Substitutions in a minibinder against a PTS IIA component

The target is the IIA component of a mannose/fructose/sorbose family PTS system from Bacillota.

Target sequence: MVGLLITGHGNFGSGIYSALEVIAGQCENVRFADFEKDRSVANYQQELNSILDEMIEMGQEVLVLADLLGGTPFKSAVRYGMKRGHIQVVSGANLSMTLEVEMARKSMTDLEQLASYAIEMGRQSITRFPFKQKEAH

Starting minibinder sequence: MSERAERRMRRELTRIARAAGGRPWPDVLRELIAVLARFLRHYGATGDDLTRVAFEVHFENTPDDRRSIIELMALNRAIKQLVAAN

Predicted starting complex, target first:
Amino acid sequence: MVGLLITGHGNFGSGIYSALEVIAGQCENVRFADFEKDRSVANYQQELNSILDEMIEMGQEVLVLADLLGGTPFKSAVRYGMKRGHIQVVSGANLSMTLEVEMARKSMTDLEQLASYAIEMGRQSITRFPFKQKEAH
Amino acid sequence: MSERAERRMRRELTRIARAAGGRPWPDVLRELIAVLARFLRHYGATGDDLTRVAFEVHFENTPDDRRSIIELMALNRAIKQLVAAN
């Protein structure tokens, strides 16, 4: 089963994880890492690397869901993957993306396929309610 | 795209990034896109080739978190527009 790591600025990782637990209940092989205010890049990267090492040692491939393209969480995960492999990194994560991946990863075992699914589901969830237009009189 | 072409693209992008010197990002971005367009059109580069190399160069030259986020979002959008136009 593909492992899941949720990471971002502030409490993005823990916050998304918290909401996921409310909706989906207890989720196996899901971790998070928070790039909190005043945390050094080096300290954050050390924690991220340690979590990913642990997941891979347990026999997992890992899908990393990061908050923002180009941010420290995203770049740190990409650097890890360039060195070690075994991961895919998706930016622009949202709660819907995370929930869809949580449900799908039980049967979708291919890491690249799951990453593409995450992107598609995350994009599809972003919509506007089509309120009735006010008539022009 | 050949390994030789990729190394050449990386060198050209790196030159632009290091010469930026505090210039407004839109101006630097325009120069980056001119290089990427040439490799897309004439050297067999794919959109993934452009994205990977351009992001790697940007990572190496933009350590500031906030600046990296803003600039890379604009770079990504510009690359997608370039690829879609070809």

All structures and effects on binding described here come from computed models of the complex, not from measurements.

The first mutant makes the substitution L72T in the starting design, where this leucine in the binder's fourth helix rests against target loop residues L69 and G70. Would you tag its predicted binding as better, worse or tied?

Better. Threonine keeps both contacts, while binder F59 gains the target's G70 and loses its V78. A shorter side chain may let the helix settle more comfortably against the loop. This mutant becomes the template, the best design so far, on which further substitutions are made.

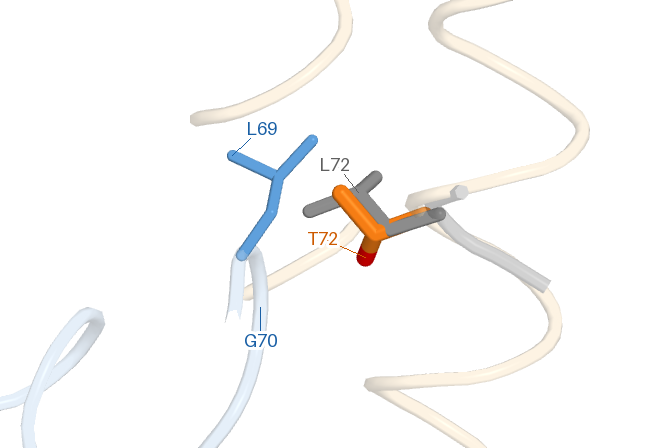
L72T is shown beside target L69 and G70, with the old side chain gray, the new one orange and target residues blue. Here and below, any dashes link polar atoms that lie close in one sampled model; a bond that most other predictions lack is treated as absent in the text.

E56P and F59W change the binder's third helix, where E56 touches target M82 and F59 lies against target G70, F74 and K75. True or false: would this mutant be predicted to outperform the template?

False, it is expected to underperform by a wide margin. The model cannot place the binder reliably, so there are no new contacts to interpret. Neither substitution can be blamed individually, and both are set aside.

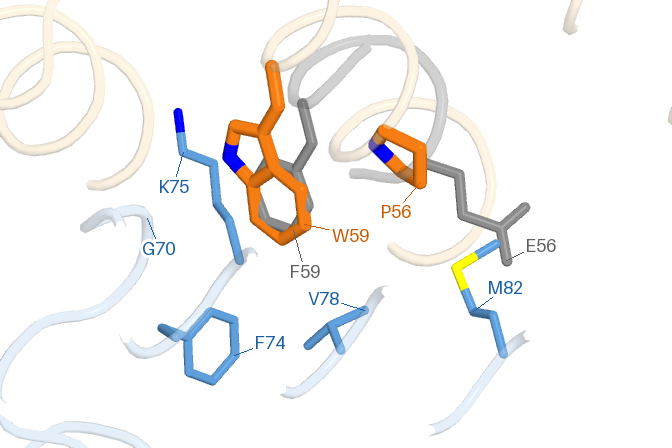
F59W and E56P are shown with target G70, F74, K75, V78 and M82.

Now E56P is paired with N76F. The binder's E56 touches target M82, and its N76, in the fourth helix, touches target L69. Is the pair harmful or helpful to the modelled complex?

Helpful. Proline still meets M82 and phenylalanine still meets L69. Each puts a nonpolar side chain against a nonpolar partner, which plausibly suits it, although this comparison cannot divide the credit. Both substitutions enter the template.

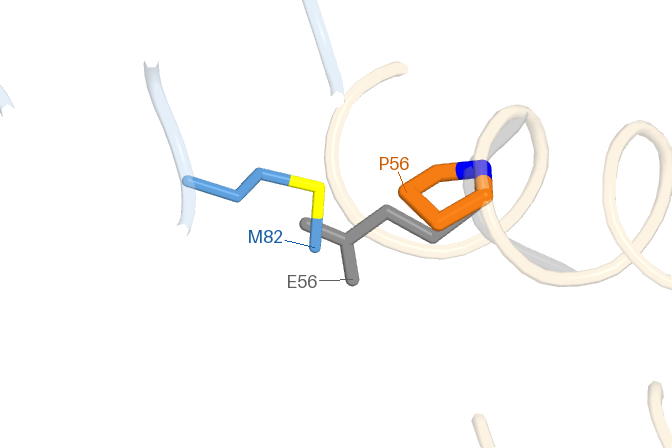
E56P is shown beside target M82.

The binder's D65, in the fourth helix, sits against target H9 and hydrogen bonds to it and to target T72, including that threonine's backbone. Does D65L earn a tag of better, worse or tied for predicted binding?

Far worse, and no dependable binding arrangement emerges. Leucine is close to aspartate in size, but its side chain cannot form hydrogen bonds, so it probably leaves these polar target groups unsatisfied. D65 stays.

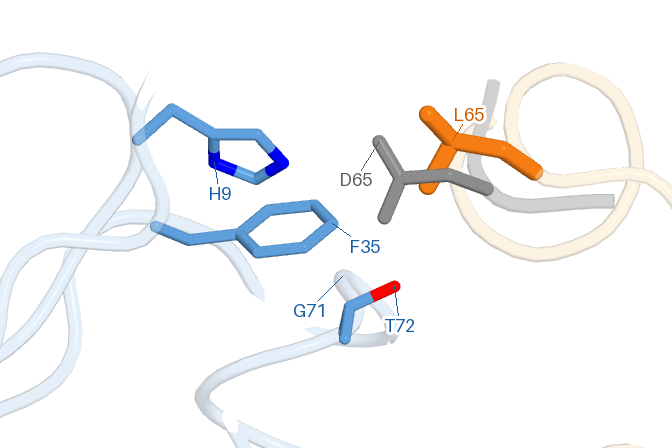
D65L is laid onto the earlier design's pose, among target H9, F35, G71 and T72.

F59W is combined with N61D, both in the binder's third helix. F59 touches target G70, F74 and K75, whereas N61 has no lasting target contact. True or false: is this mutant expected to bind better than the template?

True, it comes out ahead in the prediction. Tryptophan lies against target F74, K75 and V78, trading the loop glycine for more of the target's helix, and D61 remains out of steady contact. The larger ring is a plausible source of the gain, but it is not tested alone. Both substitutions are kept. The template now holds P56 and W59, the pair that fared badly earlier, so their effect appears to depend on the surrounding sequence.

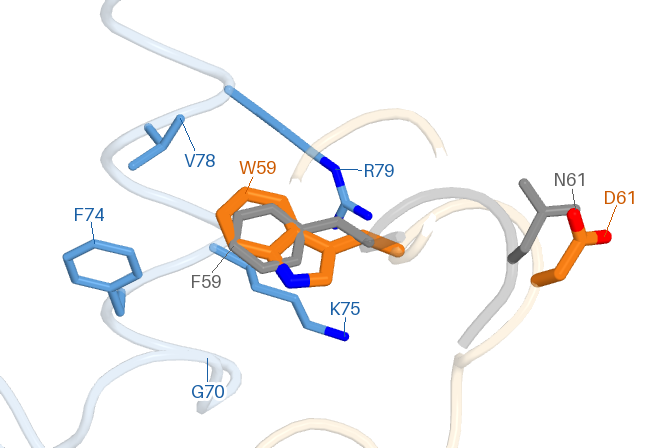
F59W and N61D are shown with target G70, F74, K75, V78 and R79.

F76N returns the starting asparagine to the binder position where phenylalanine now leans on target L69. Is that predicted to harm or help the complex?

It is predicted to do considerable harm. Asparagine still reaches L69, but the binder's M73 loses its contact with that leucine. This single substitution shows that F76 matters in the present template, probably because its broad nonpolar face covers L69 better than a small amide can. F76 is retained.

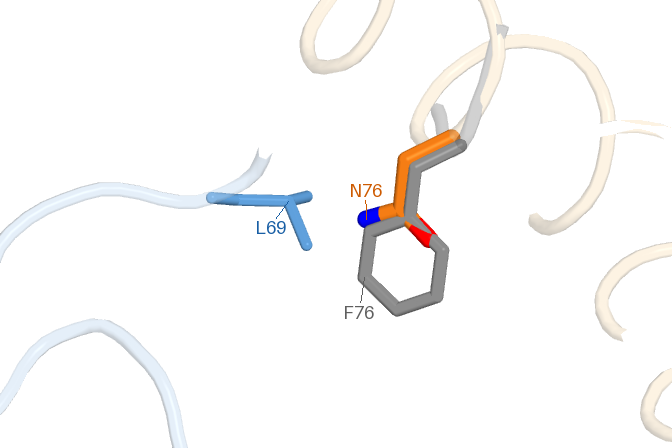
F76N is shown beside target L69.

D65A removes the binder carboxylate that bonds to target H9 and T72, and M73V shortens a fourth-helix side chain that touches target L69. Is the mutant's predicted binding better, worse or tied?

Much worse, with the binder's position left uncertain. Alanine cannot replace the aspartate's hydrogen bonds, which fits the D65L result, though valine may add a cost of its own. Neither substitution is adopted.

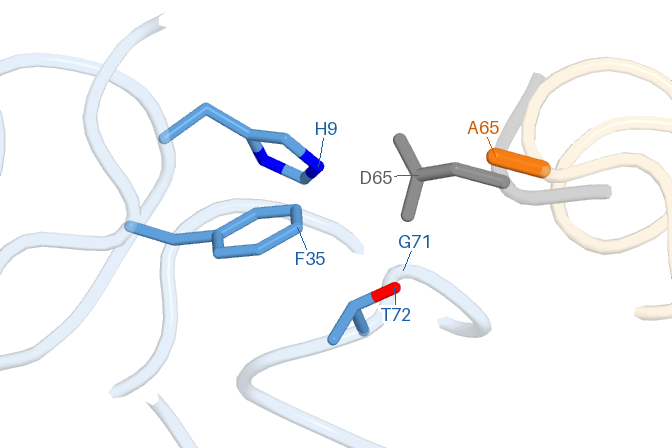
D65A is shown with target H9, F35, G71 and T72.

F55Y and F76I alter two binder phenylalanines near target L69. F55, in the third helix, only grazes it, while F76 rests against it. True or false: would this mutant beat the template in predicted binding?

False, it would fall far behind. Y55 still only grazes L69 and I76 still touches it, but binder M73 loses that contact, as it did with F76N. This suggests that being nonpolar is not enough at position 76 and that ring size or shape matters, although the tyrosine could also be responsible. Both phenylalanines stay.

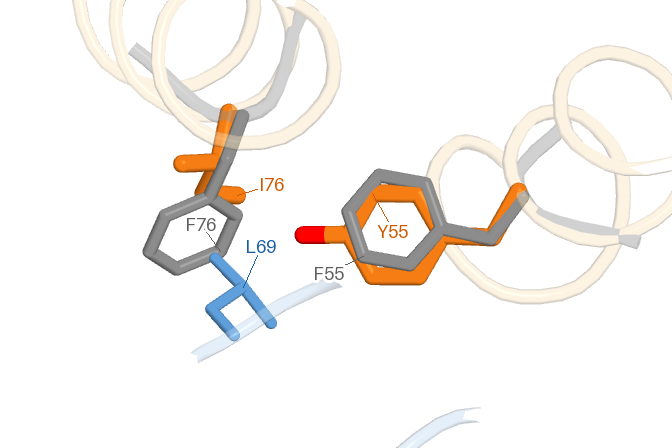
F76I and F55Y are shown around target L69.

S68H and T72F both change the binder's fourth helix. S68 hydrogen bonds to target K75 and the backbone of target G70, and the binder's T72 lies against target L69 and G70. Are these substitutions harmful or helpful in the model?

Very harmful, and the model finds no convincing way to dock the binder. Two rings replace two small side chains where the helix approaches the target's loop closely, so crowding is a likely cause, along with loss of the serine's bonds. Their separate effects are unknown, and the template is unchanged.

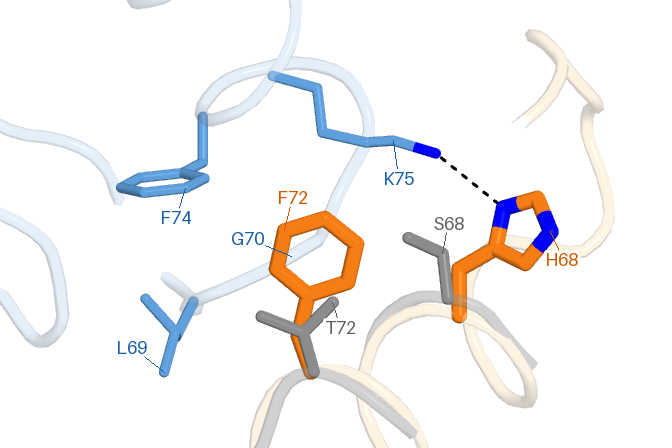
T72F and S68H are shown with target L69, G70, F74 and K75.

M73Q replaces the binder methionine that touches target L69 with a polar side chain of similar length. Which tag fits its predicted binding: better, worse or tied?

Better. Glutamine keeps the contact with L69, and no new interaction explains the gain. Perhaps its carbon stem serves the leucine while its amide tolerates nearby water better. Q73 joins the template.

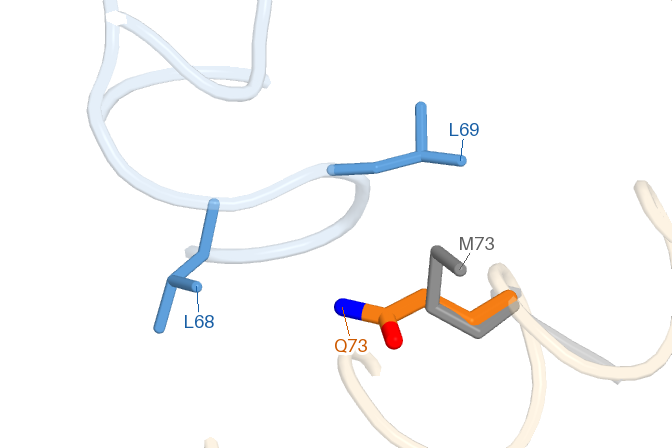
M73Q is shown beside target L68 and L69.

The binder's I69, in the fourth helix, fits against target L68 and G71. True or false: would I69E be predicted to improve on the template?

False, the predicted loss is large. Glutamate touches L68 but no longer G71, and the extra contacts that binder D65 makes with target G71 and T72 do not compensate. A charge is probably unwelcome against this nonpolar patch, especially so near the negative D65. I69 is kept.

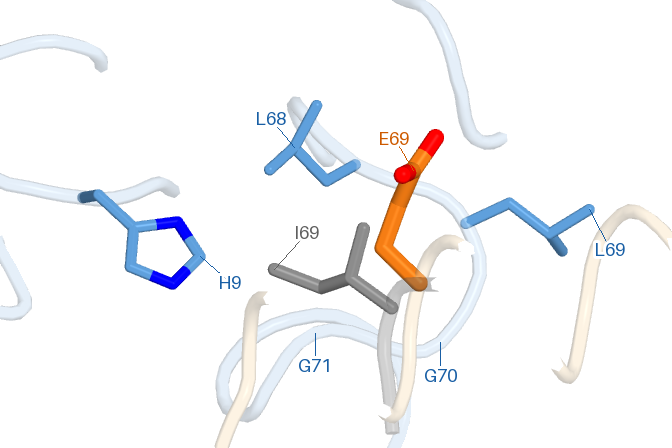
I69E is shown with target H9, L68, L69, G70 and G71.

W59V puts a small branched side chain where the binder's tryptophan spans target F74, K75 and V78. Is it expected to be harmful or helpful to the complex?

Strongly harmful. Valine merely brushes K75. Binder F55 picks up contacts with F74 and V78, yet these do not make up the loss. This face of the target's helix seems to need a side chain with an aromatic ring's reach and area, and W59 remains.

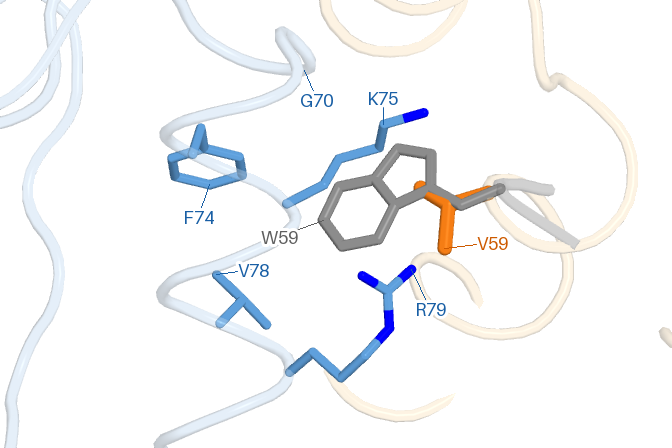
W59V is shown with target G70, F74, K75, V78 and R79.

P63L changes a binder loop residue that only skims target K75, and I69V trims the isoleucine touching target L68 and G71. Would you tag the predicted result as better, worse or tied?

Worse. L63 has no steady target contact, and V69 retains L68 but loses G71. The shorter side chain may fit less snugly, while removing proline may loosen the loop. The mutant cannot separate these explanations and is not carried forward.

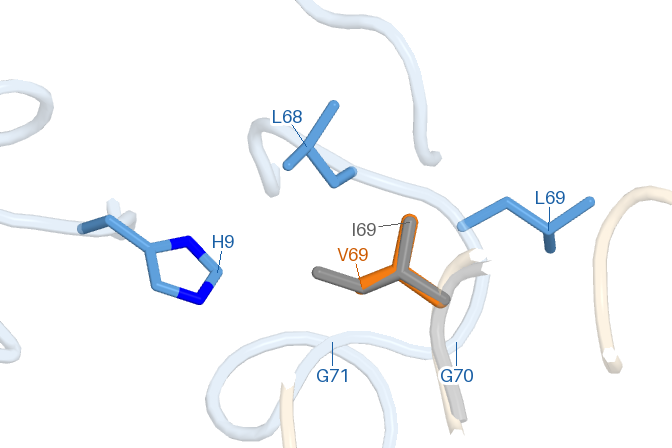
I69V is shown with target H9, L68, L69, G70 and G71.

D65G removes the whole side chain through which the binder hydrogen bonds to target H9 and T72. True or false: should this mutant outperform the template in the prediction?

False, it underperforms badly and has no trustworthy placement on the target. Glycine can destabilize a helix, but since leucine also fares poorly here, the missing hydrogen bonds are the simpler shared explanation. The template keeps its aspartate.

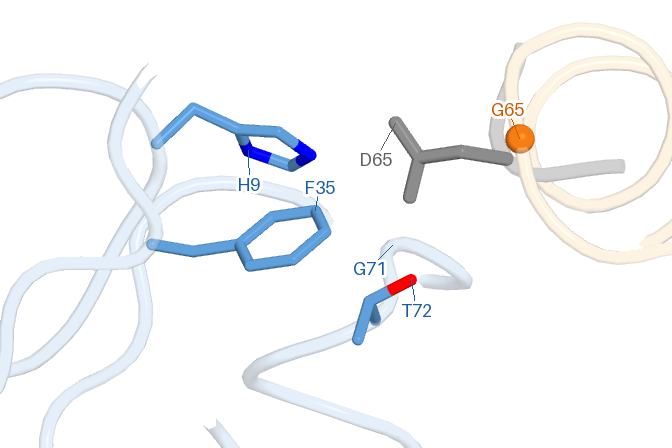
D65G is shown with target H9, F35, G71 and T72.

T72L and Q73M restore two of the binder's starting residues. Its T72 touches target L69 and G70, and its Q73 touches target L69. Does the pair harm or help the modelled complex?

It harms it greatly, leaving the binding arrangement unresolved. The direction agrees with the earlier gains from L72T and M73Q. The severity is harder to explain, since the starting design accommodates both residues, and intervening substitutions may have made the fit less forgiving. The binder keeps T72 and Q73.

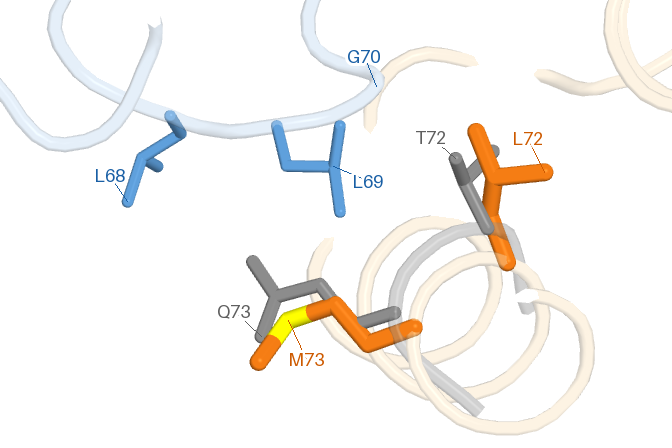
Q73M and T72L are shown with target L68, L69 and G70.

W59Q replaces the binder ring lying across target F74, K75 and V78, while D65Y replaces the aspartate bonded to target H9 and T72. Is predicted binding better, worse or tied?

Far worse, and the model does not settle on a credible complex. Glutamine offers little nonpolar area, and tyrosine is probably too long to reproduce the aspartate's bonds. Both positions are sensitive when changed alone, so either substitution could account for the result. Neither is kept.

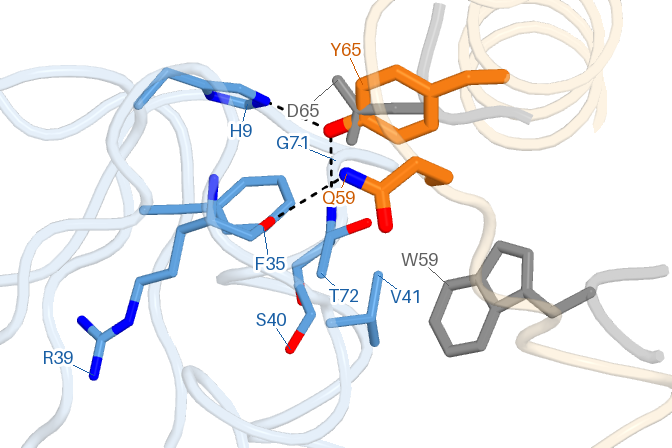
D65Y and W59Q are shown with target residues including H9, F35, G71 and T72.

I69A cuts the binder side chain touching target L68 and G71 down to a methyl group. True or false: would the mutant be expected to bind more strongly than the template?

False, it is predicted to bind less well, though the loss is milder than with I69E. Alanine keeps L68, loses G71 and forms a backbone-to-backbone hydrogen bond with target G70. Binder Q73 also gains a bond to the backbone of target L69. These bonds apparently do not repay the lost packing, and every replacement tried for I69 gives up G71. Isoleucine stays.

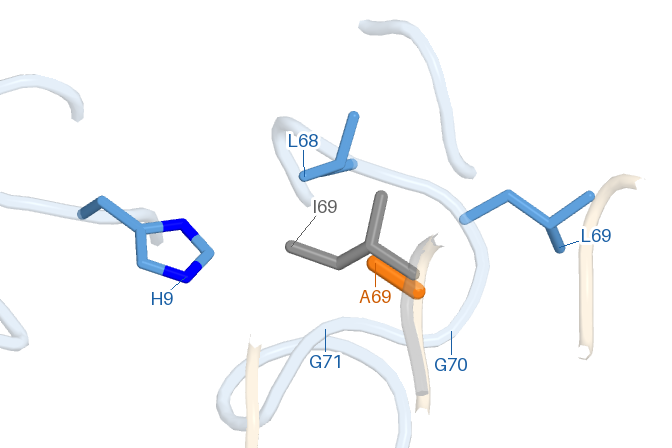
I69A is shown with target H9, L68, L69, G70 and G71.

D65N keeps the shape of the binder aspartate that sits against target H9 and bonds to target H9 and T72, but removes its charge. Is that harmful or helpful to the predicted complex?

Harmful, and by a lot. Asparagine preserves the hydrogen bonds, including the one to the backbone of target T72, though it no longer packs against H9. Having the same bonding partners is evidently not enough. The charged carboxylate probably makes stronger bonds than a neutral amide, and D65 is retained.

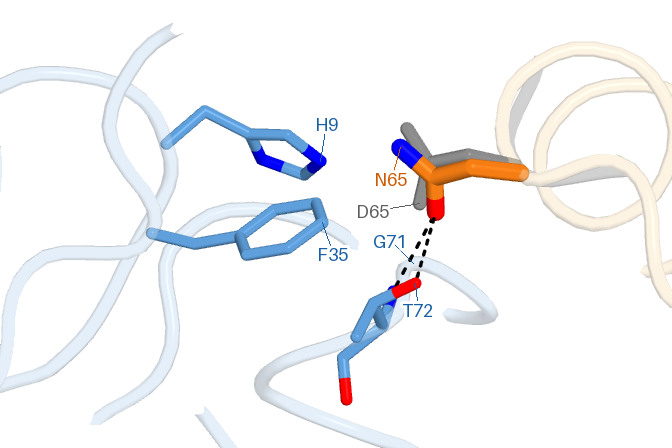
D65N is shown with target H9, F35, G71 and T72.

The best design overall is the template reached with M73Q. It carries E56P, F59W, N61D, L72T, M73Q and N76F, has a confidently modelled interface, and is predicted to bind far better than the starting design.

Final minibinder sequence: MSERAERRMRRELTRIARAAGGRPWPDVLRELIAVLARFLRHYGATGDDLTRVAFPVHWEDTPDDRRSIIETQALFRAIKQLVAAN

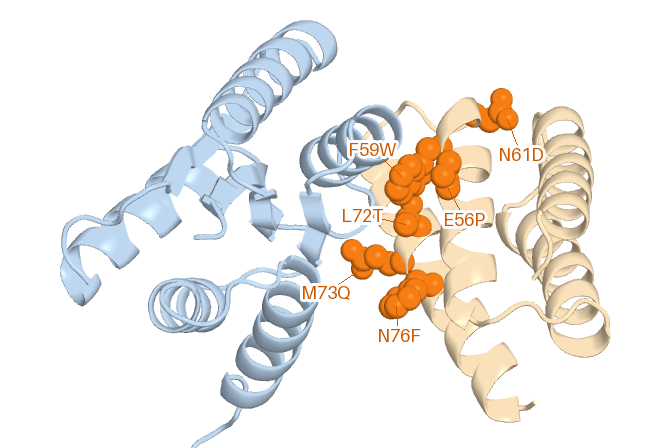
The whole final complex is shown with the target pale blue, the binder pale orange and the side chains that differ from the start as orange spheres.

Against this target, the predictions favor a precise polar anchor with nonpolar packing around it. The anchor is an aspartate at binder position 65, facing target H9 and T72. Binder S68 adds hydrogen bonds to target G70 and K75, and the backbone of binder T62 also bonds to K75, though neither binder residue is tested alone. A large aromatic side chain at position 59, tryptophan in the best design, covers target F74, K75 and V78, with binder P56 meeting target M82 nearby.

Along the target's loop, the predictions favor isoleucine at binder position 69 to reach L68 and G71, a compact threonine at 72 beside G70, and glutamine at 73 with phenylalanine at 76 against target L69. They argue against replacing the binder's D65, even with asparagine, against shrinking the rings at 59 or 76, and against shortening or charging position 69. Bulky side chains at binder positions 68 and 72 also look unfavorable, with the caution that position 68 is changed only together with 72.